Tuning an antibody against a Death-on-curing protein

A lone arginine stands out on one face of the Death-on-curing protein from Actinomycetes, a positive charge in a largely helical patch crowded with aspartates and glutamates. That patch was the site for an antibody Fv, altered step by step with mutations chosen by a script. Every structure and every effect on binding described here came from computer prediction, with nothing measured in a laboratory.

The target sequence, possibly a single domain of the protein: MTEYLDRDDVLVAGAAGVGVEFRVADYGLLDAAVARPQATAFGVDAYPDLFTKAAALLQFLVRNHALVDGNKRTAWAAAWTFLYLNGVELDPDVDVDDAENFINSVVTEGDSQLSELAPELRAFSSE

The starting design: VH: EVKLVESGGDLVKPGGSLKLSCAASGFPINDYSMSWVRQTPDKRLEWVATINHKDGKTYYPDSVKGRFTISRDNAKNTLYLQIDSLKSEDTAIYFCARDSSAIVMQYWGQGTSVTVSS VL: DIVMTQSPATLSVTPGDRVSLSCRASQTIKYRLHWYQQKSHESPRLLIKFADTLESGIPSRFSGSGSGSDFTLSINSVEPEDVGVYYCQNGKLRSTTFGGGTKLEIK

Here is the predicted structure of the unmutated complex.
């Protein structure tokens, strides 16, 4: 059974990652991001596996600017908090350049599909 | 439709210089990392340069560092590779590629041939 | 530099055979391993990214496995159109390298 973040979980993850500059610009967009991993069509998960769910959350937060600042940092923190709750740990030796390159690609690759983001997100896991 | 077309390959003498071009269409080149990869006559592939996303940071292997310069002109949507102090081992077909993160080279041009001989 | 070693150098097979191509990295690269096919007189074509993720439009007879330093590309039923050279690539930023290739031939 998948464990999902609520609004407060994303706010806590974002505040930890962003710090004193953390401010919400649009609670409606934030709630839409929070709901995205749970999305269904005709009773079937729109995002069937953990990494696709995490990628959907990350992509929405990166692109839709629910926050005044720190959208990329919050997206990263929220995605890995979601994965952590579901038994997937971030590699403690993650290459900062690789992570930065990945996050920036989500901003600039507007037509990128979640099927492309999910395997790269998995590549940052400890396993 | 993503399309990459290389040009500028030539027969040149050792010690010379050459500038290769890669005309891109179907996407803005500053939205993606772009790379140059060469294929030597023995069919080995060798990465020689990357220019990153919008920040324009550049990366090179030690074998070409200081001689090769990757650059781009966003207004012309064109990637460049300047090759200085040419050596015989620079003889290769040079491909440009559009990368996603982790240097996944999803789209390749058809290549341009560089021959270095006296 | 991370050295990528491919074996065998050449593989001669009959259509319908299941084949496996090996790629070994000199250091762990976890899942940052990509596979390319290059047919005669063509540019390389991406087949598999992140060790096991099939690129869109690539036939399902191709698959990848492995992590860390040992990787395998499998073709579960070789077709004549699969003739070419197969390259693995270390996808780490600043240190990306290619293997020497495996040439696949049909008997």
């Amino acid at each position: 059974m998948t464990e999902y973040l609520d609004r407060d979980d994303v706010l806590v993850a974002g505040a930890a990652g962003v710090g004193v500059e953390f401010r919400v610009a649009d609670y409606g967009l934030l709630d839409a991001a929070v709901a995205r991993p749970q999305a269904t069509a005709f009773g079937v998960d729109a995002y069937p596996d953990l990494f696709t769910k995490a990628a959907a959350l990350l992509q929405f937060l990166v692109r839709n600017h629910a926050l005044v600042d720190g959208n990329k940092r919050t997206a990263w923190a929220a995605a890995w908090t979601f994965l952590y709750l579901n038994g997937v740990e971030l590699d403690p030796d993650v290459d900062v350049d690789d992570a930065e390159n990945f996050i920036n690609s989500v901003v600039t690759e507007g037509d990128s599909q979640l099927s492309e983001l999910a395997p790269e997100l998995r590549a940052f896991s400890s396993e | 439709e993503v399309k990459l077309v290389e040009s500028g390959g030539d027969l040149v003498k050792p010690g010379g210089s050459l500038k290769l071009s890669c005309a891109a269409s179907g996407f803005p080149i500053n939205d993606y990392s772009m790379s140059w990869v060469r294929q030597t006559p023995d069919k080995r592939l060798e990465w020689v340069a990357t220019i990153n996303h919008k920040d324009g940071k550049t990366y090179y292997p030690d074998s070409v560092k200081g001689r090769f310069t990757i650059s781009r002109d966003n207004a012309k949507n064109t990637l460049y590779l300047q090759i200085d102090s040419l050596k015989s081992e620079d003889t290769a077909i040079y491909f440009c590629a559009r990368d996603s993160s982790a240097i996944v080279m999803q789209y390749w041009g058809q290549g341009t041939s560089v021959t270095v001989s006296s | 530099d991370i050295v990528m070693t491919q074996s065998p150098a050449t593989l001669s097979v009959t259509p319908g055979d299941r084949v496996s191509l090996s790629c070994r990295a000199s250091q762990t690269i976890k899942y940052r391993l990509h596979w390319y096919q290059q047919k005669s007189h063509e540019s390389p074509r991406l087949l598999i990214k992140f060790a096991d993720t099939l690129e869109s439009g690539i036939p399902s007879r191709f698959s990848g496995s492995g992590s860390g330093s040992d990787f395998t590309l499998s073709i579960n039923s070789v077709e004549p159109e699969d003739v070419g050279v197969y390259y693995c690539q270390n996808g780490k930023l600043r240190s990306t390298t290619f293997g020497g290739g495996t040439k696949l031939e049909i008997k």

Numbering runs sequentially along each chain, and binder residues are marked VH or VL. At the start, VH lay along the target's Asn101 to Glu109. VL reached from Asp91, Asp97 and Asp98 to the stretch around that arginine, Arg122.

Step 1 changed VH serine 101 to phenylalanine. The serine had rested against the target's Asn101 and hydrogen bonded to Glu120. The mutation made the binder far less sticky in the prediction and was dropped. The model could not place the complex reliably, but a large ring with no hydroxyl was plausibly a poor fit for this close, polar spot.

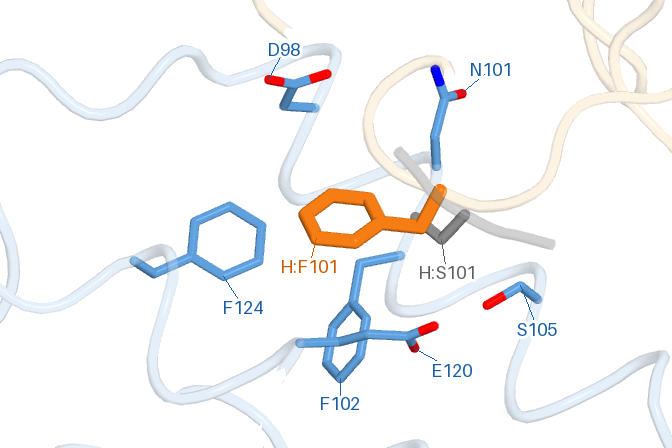
VH serine 101 to phenylalanine near the target's Asn101 and Glu120, with the old side chain gray, the new one orange and target residues blue. Throughout, dashed lines are the polar contacts of just the one model drawn; the description keeps to bonds found in a majority of the models.

Step 2 changed VL phenylalanine 50 to arginine and VL aspartate 52 to arginine. The phenylalanine had covered the target's Pro119, Glu120 and Ala123, with a backbone hydrogen bond to Arg122, and the aspartate had formed a salt bridge with Arg122. This variant was predicted to bind far less tightly than the starting design. No dependable pose emerged. Two positive side chains beside Arg122 may have repelled it, though neither mutation was tested alone.

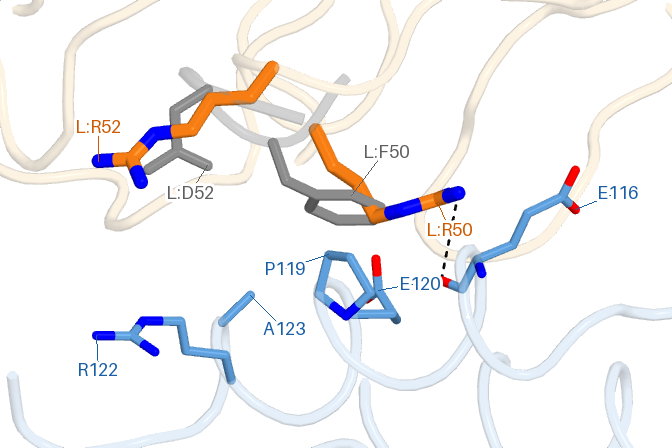
VL phenylalanine 50 to arginine and aspartate 52 to arginine, near the target's Pro119, Glu120 and Arg122.

Step 3 changed VL lysine 30, which had a salt bridge to the target's Asp91, to isoleucine. Introducing it lowered predicted binding, so the lysine stayed. Isoleucine touched Asp91 and Ser125, but its side chain cannot hydrogen bond, which probably suited these polar neighbors poorly.

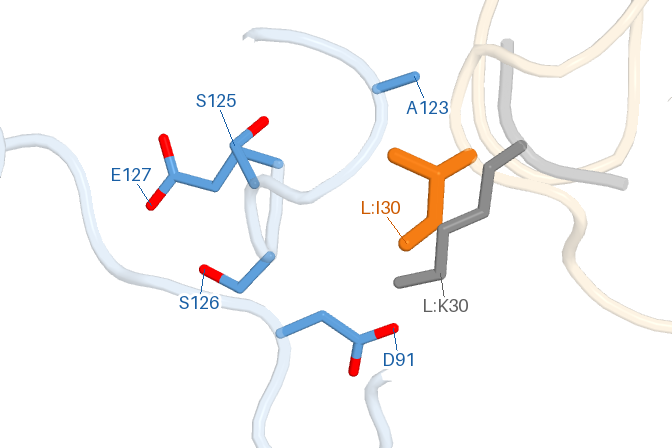
VL lysine 30 to isoleucine, near the target's Asp91 and Ser125.

Step 4 changed VH aspartate 31 to asparagine and VL phenylalanine 50 to methionine. The aspartate had only grazed the target's Thr108 and Glu109, while the phenylalanine lay over Pro119, Glu120 and Ala123. The pair left the binder less sticky in the model and was set aside. With the pose uncertain, there were no contacts to explain the loss or divide the blame.

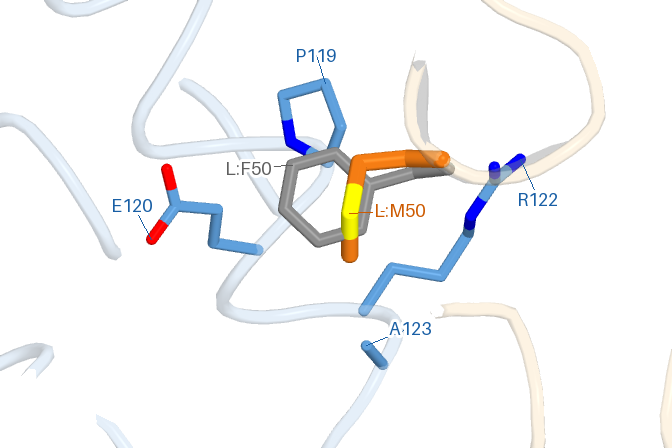
VL phenylalanine 50 to methionine, near the target's Pro119, Glu120 and Ala123.

Step 5 again changed VL phenylalanine 50 to methionine, now with VH alanine 102 to methionine. The alanine had just brushed the target's Asn101 and Glu120. The variant was predicted to bind about as tightly as the starting design, which remained the best so far. VH Met102 reached the target's Phe102, Glu120, Ala123 and Phe124, and VH Lys57 and Tyr59 engaged Asp97. VL Met50 kept Pro119 and Glu120 but lost Ala123 and Arg122, and the salt bridge from VL Asp52 disappeared. Gains and losses may have canceled.

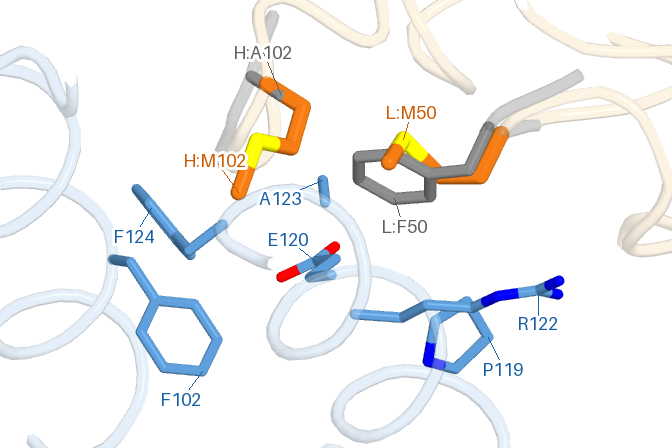
VL phenylalanine 50 to methionine and VH alanine 102 to methionine, near the target's Phe102, Pro119, Glu120 and Phe124.

Step 6 changed the same lightly engaged VH alanine 102 to arginine, on its own. Computed binding fell, and the alanine was retained. The pose was unreliable. Since methionine had been accommodated in step 5, size alone seems an incomplete explanation, and a charge near the target's Phe102 may have been unwelcome.

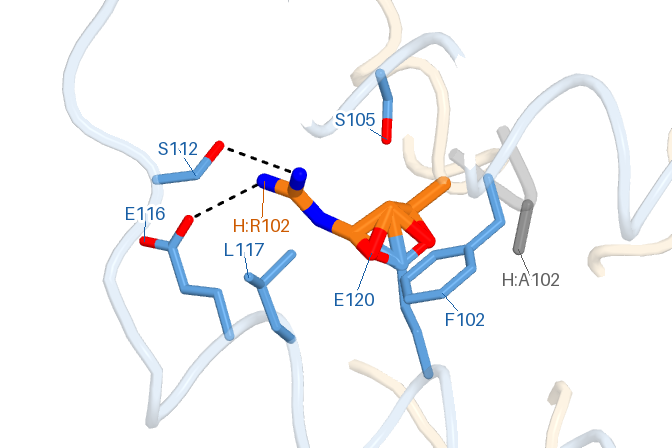
VH alanine 102 to arginine, near the target's Phe102, Glu116 and Glu120.

Step 7 changed VH tyrosine 32, which leaned on the target's Glu109, to phenylalanine. The modelled binder was no more or less sticky, and the tyrosine stayed. Without the hydroxyl, the ring made no consistent contact, suggesting that this touch had contributed little.

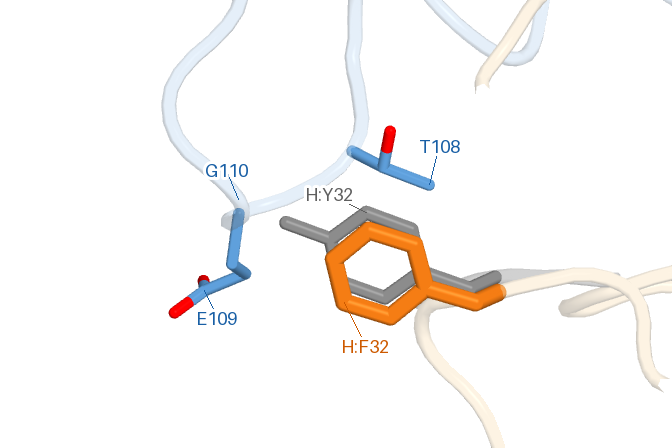
VH tyrosine 32 to phenylalanine, near the target's Thr108 and Glu109.

Step 8 changed VH histidine 53 to asparagine. The histidine had pressed against the target's Asn104 and Ser105. The variant was predicted to bind more tightly and became the best design so far. Asparagine only skimmed Asn101, Asn104, Ser105 and Thr108, but VH Tyr59 now lay against Asp97 and hydrogen bonded to it. The smaller side chain may have let the loop settle more favorably, with the benefit appearing several residues away.

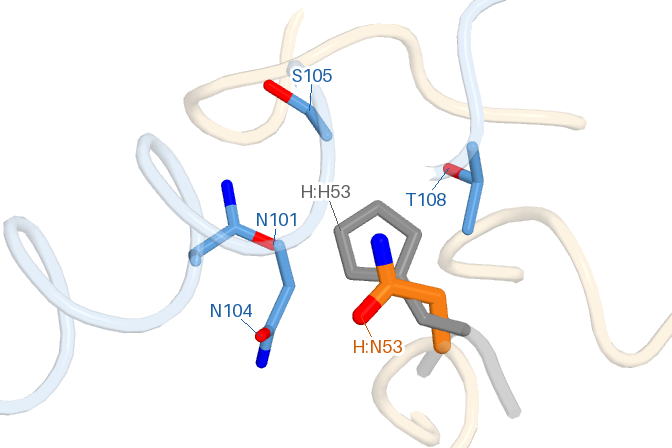
VH histidine 53 to asparagine, near the target's Asn101, Asn104, Ser105 and Thr108.

Step 9 changed VH aspartate 31 to tyrosine. In the design now carrying VH Asn53, the aspartate had a backbone hydrogen bond to the target's Thr108. Introducing tyrosine left predicted binding intact, and it was not adopted. The bond survived, as backbone bonds often do when side chains change, and the tyrosine added contact with Thr108. Nearby, the target's Glu100 lost both a salt bridge with VH Lys57 and an unfavorable approach by VH Asp55, perhaps an even trade.

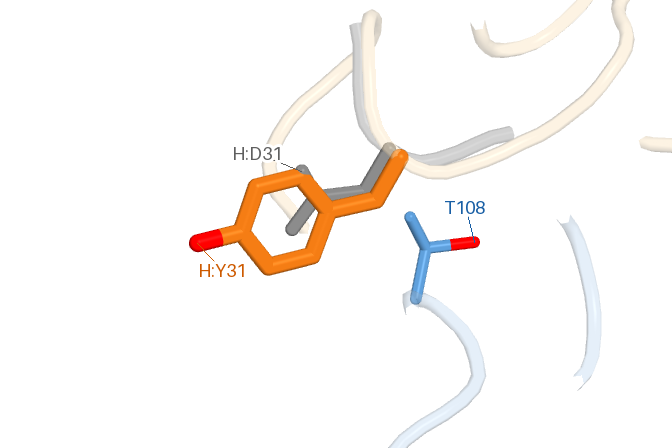
VH aspartate 31 to tyrosine, beside the target's Thr108.

Step 10 changed VL phenylalanine 50, still spanning the target's Pro119, Glu120 and Ala123, to leucine. Predicted stickiness hardly moved, so the phenylalanine remained. Leucine gave up Ala123 but held Pro119, Glu120 and the backbone bond to Arg122. An aromatic ring was apparently optional as long as something hydrophobic covered the proline.

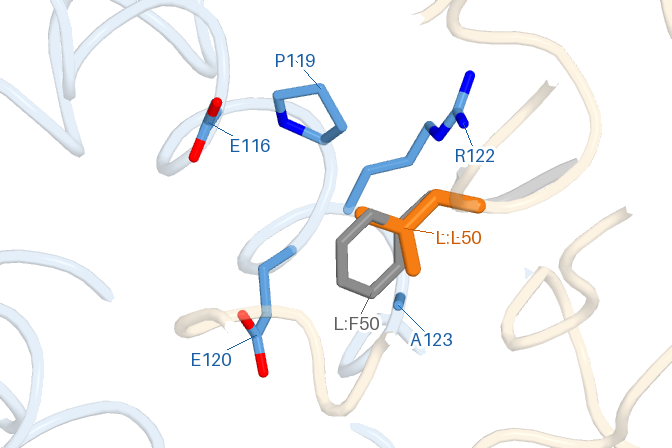
VL phenylalanine 50 to leucine, near the target's Pro119, Glu120, Arg122 and Ala123.

Step 11 changed VL threonine 53, which sat against the target's Pro119, to lysine. The variant was expected to bind less tightly than the best design so far and was discarded. Lysine still touched Pro119 but brought its positive charge close to Arg122, making repulsion the likely cause. A target that is acidic overall can still have a corner where lysine is unwelcome.

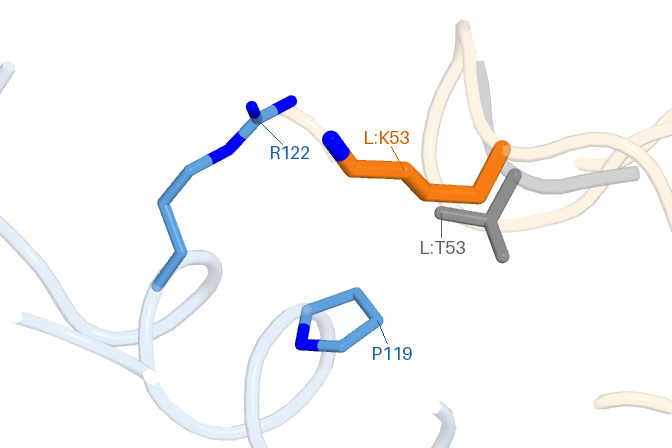
VL threonine 53 to lysine, near the target's Pro119 and Arg122.

Step 12 changed VH asparagine 53 to glutamine and VL arginine 94 to asparagine. The former had lightly met the target between Asn101 and Thr108, and the latter had a salt bridge to Asp97. Together the mutations lowered modelled binding, and neither was kept. VH Gln53 hydrogen bonded to the backbone of Asn101, but VL Asn94 found no lasting partner, and VH Lys57 let go of Glu100. Losing salt bridges to this acidic stretch is a plausible cause, though the two mutations cannot be separated.

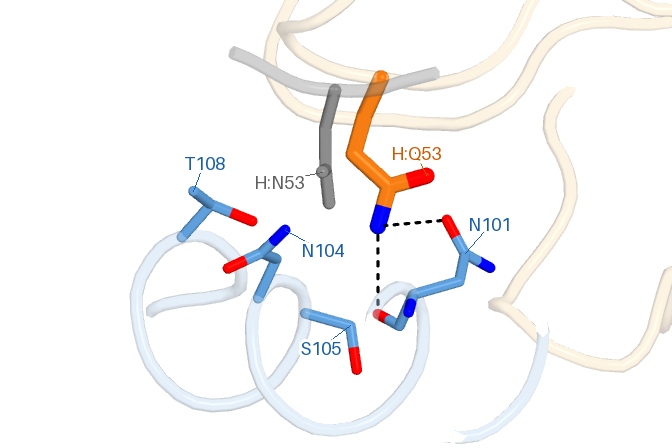
VH asparagine 53 to glutamine, near the target's Asn101, Asn104, Ser105 and Thr108.

Step 13 changed VL tyrosine 31, which lay against the target's Arg122, to glutamate. This rendered the binder less sticky in the prediction, and the tyrosine stayed. Glutamate did form a salt bridge with Arg122, but the arginine lost its bonds to VL Asp52 and the backbone of VL Phe50, and VL Thr53 left Pro119. The new acid seems to have competed for a partner that was already well engaged.

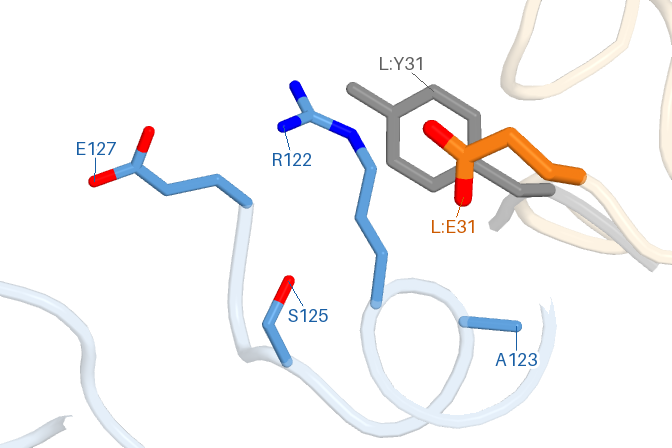
VL tyrosine 31 to glutamate, near the target's Arg122 and Ala123.

Step 14 changed VL lysine 30 to asparagine. By this point the lysine was hydrogen bonding to the backbone of the target's Ser126. The variant was predicted to bind more tightly and took over as the best design so far. Asparagine hydrogen bonded to the backbone at Ala123 and Ser125 and touched Glu127, which also gained a hydrogen bond from VL Thr28. Taken with the isoleucine of step 3, this suggests the position needed hydrogen bonding more than charge, with a short amide well suited to the target's tail.

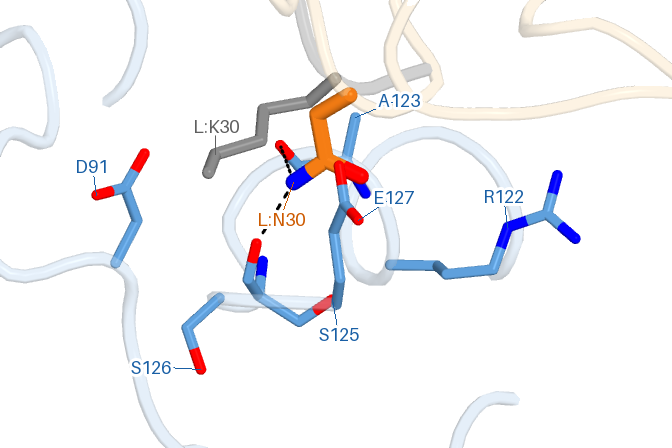
VL lysine 30 to asparagine, near the target's Ala123, Ser125, Ser126 and Glu127.

Step 15 changed VL phenylalanine 50, with its familiar hold on the target's Pro119, Glu120, Arg122 and Ala123, to tyrosine. Introducing it left computed binding about level, so it was not carried forward. Tyrosine kept those contacts and added a hydrogen bond to Glu120. However, VL Thr28 and Asn30 lost their contacts with Glu127, and Asn30 its bond to Ala123, which may have offset the gain.

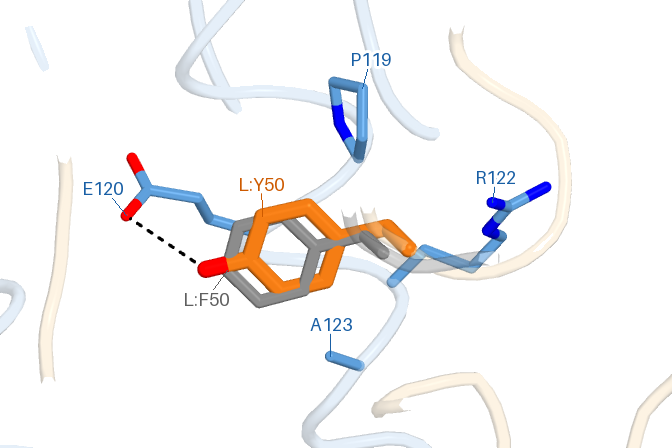
VL phenylalanine 50 to tyrosine, near the target's Pro119, Glu120, Arg122 and Ala123.

Step 16 changed VL leucine 93, which rested on the target's Asp97, to valine. The modelled binder became less sticky, and leucine was retained. Valine touched Asn101 and made a backbone hydrogen bond to Asp98, but it no longer met Asp97, and VH Tyr59 lost its hydrogen bond there too. The longer leucine probably helped hold the arrangement around Asp97 together.

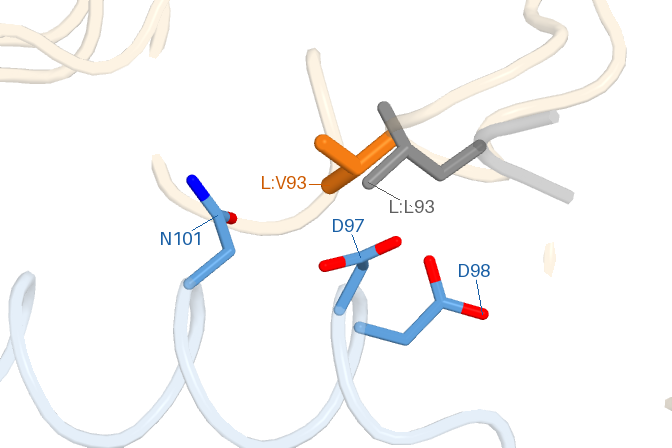
VL leucine 93 to valine, near the target's Asp97, Asp98 and Asn101.

Step 17 changed VH serine 100 to lysine and VH alanine 102 to glycine. The serine had no regular contact with the target, and the alanine only grazed Asn101. The variant was predicted to bind more tightly than the best design so far and replaced it. VH Lys100 formed salt bridges with Glu109 and Glu120, while VH Ser101 gave up its hydrogen bond to Glu120 and VH Gly102 just brushed Asp98. A positive charge between glutamates is an appealing explanation, but glycine may have helped the loop adjust, and neither mutation was tried alone.

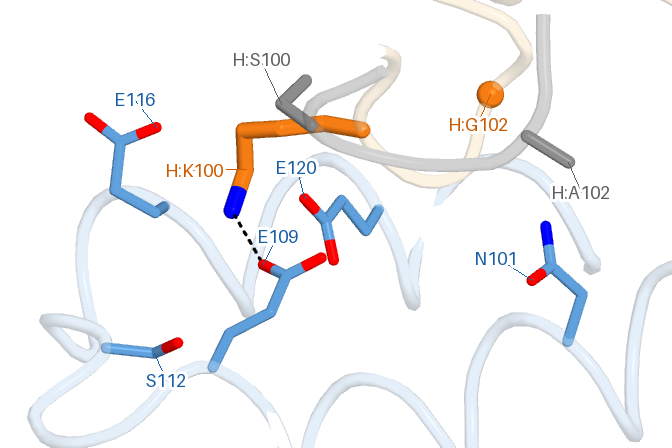
VH serine 100 to lysine and alanine 102 to glycine, near the target's Asn101, Glu109 and Glu120.

That design was the best overall. It carried VH histidine 53 to asparagine, serine 100 to lysine and alanine 102 to glycine, along with VL lysine 30 to asparagine. Its interface was modelled with confidence, and it was predicted to bind far better than the start.

The final design: VH: EVKLVESGGDLVKPGGSLKLSCAASGFPINDYSMSWVRQTPDKRLEWVATINNKDGKTYYPDSVKGRFTISRDNAKNTLYLQIDSLKSEDTAIYFCARDKSGIVMQYWGQGTSVTVSS VL: DIVMTQSPATLSVTPGDRVSLSCRASQTINYRLHWYQQKSHESPRLLIKFADTLESGIPSRFSGSGSGSDFTLSINSVEPEDVGVYYCQNGKLRSTTFGGGTKLEIK

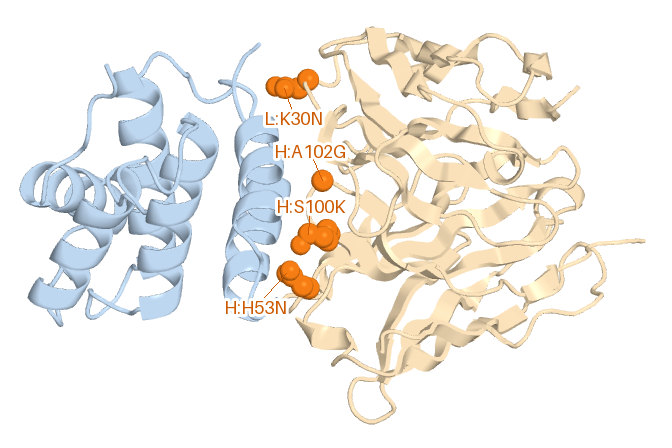
The whole final complex, with the target pale blue, the binder pale orange and the side chains that differ from the start as orange spheres.

For this target, the predictions favor positive side chains aimed at specific acids. In the final model, VH Lys100 met Glu109 and Glu120, VH Lys57 met Asp97 and Glu100, VL Arg94 met Asp95 and Asp97, VL Arg32 met Asp98, and VL Lys49 met Glu116. The target's Asp97 also appears to benefit from VH Tyr59 and the full length of VL Leu93.

Around the target's Arg122 and Pro119, the predictions favor an acid at VL 52, tyrosine at VL 31 and a hydrophobic side chain at VL 50, where phenylalanine, leucine and tyrosine fared alike. The polar edges suit short amides, with asparagine at VH 53 by the target's Asn101 and at VL 30 along its tail. VH 31 and VH 32 seem to allow some latitude.

The predictions argue against positive charge beside the target's Arg122, a competing acid at VL 31, a greasy side chain at VL 30, valine at VL 93, a bulky ring at VH 101 and arginine at VH 102.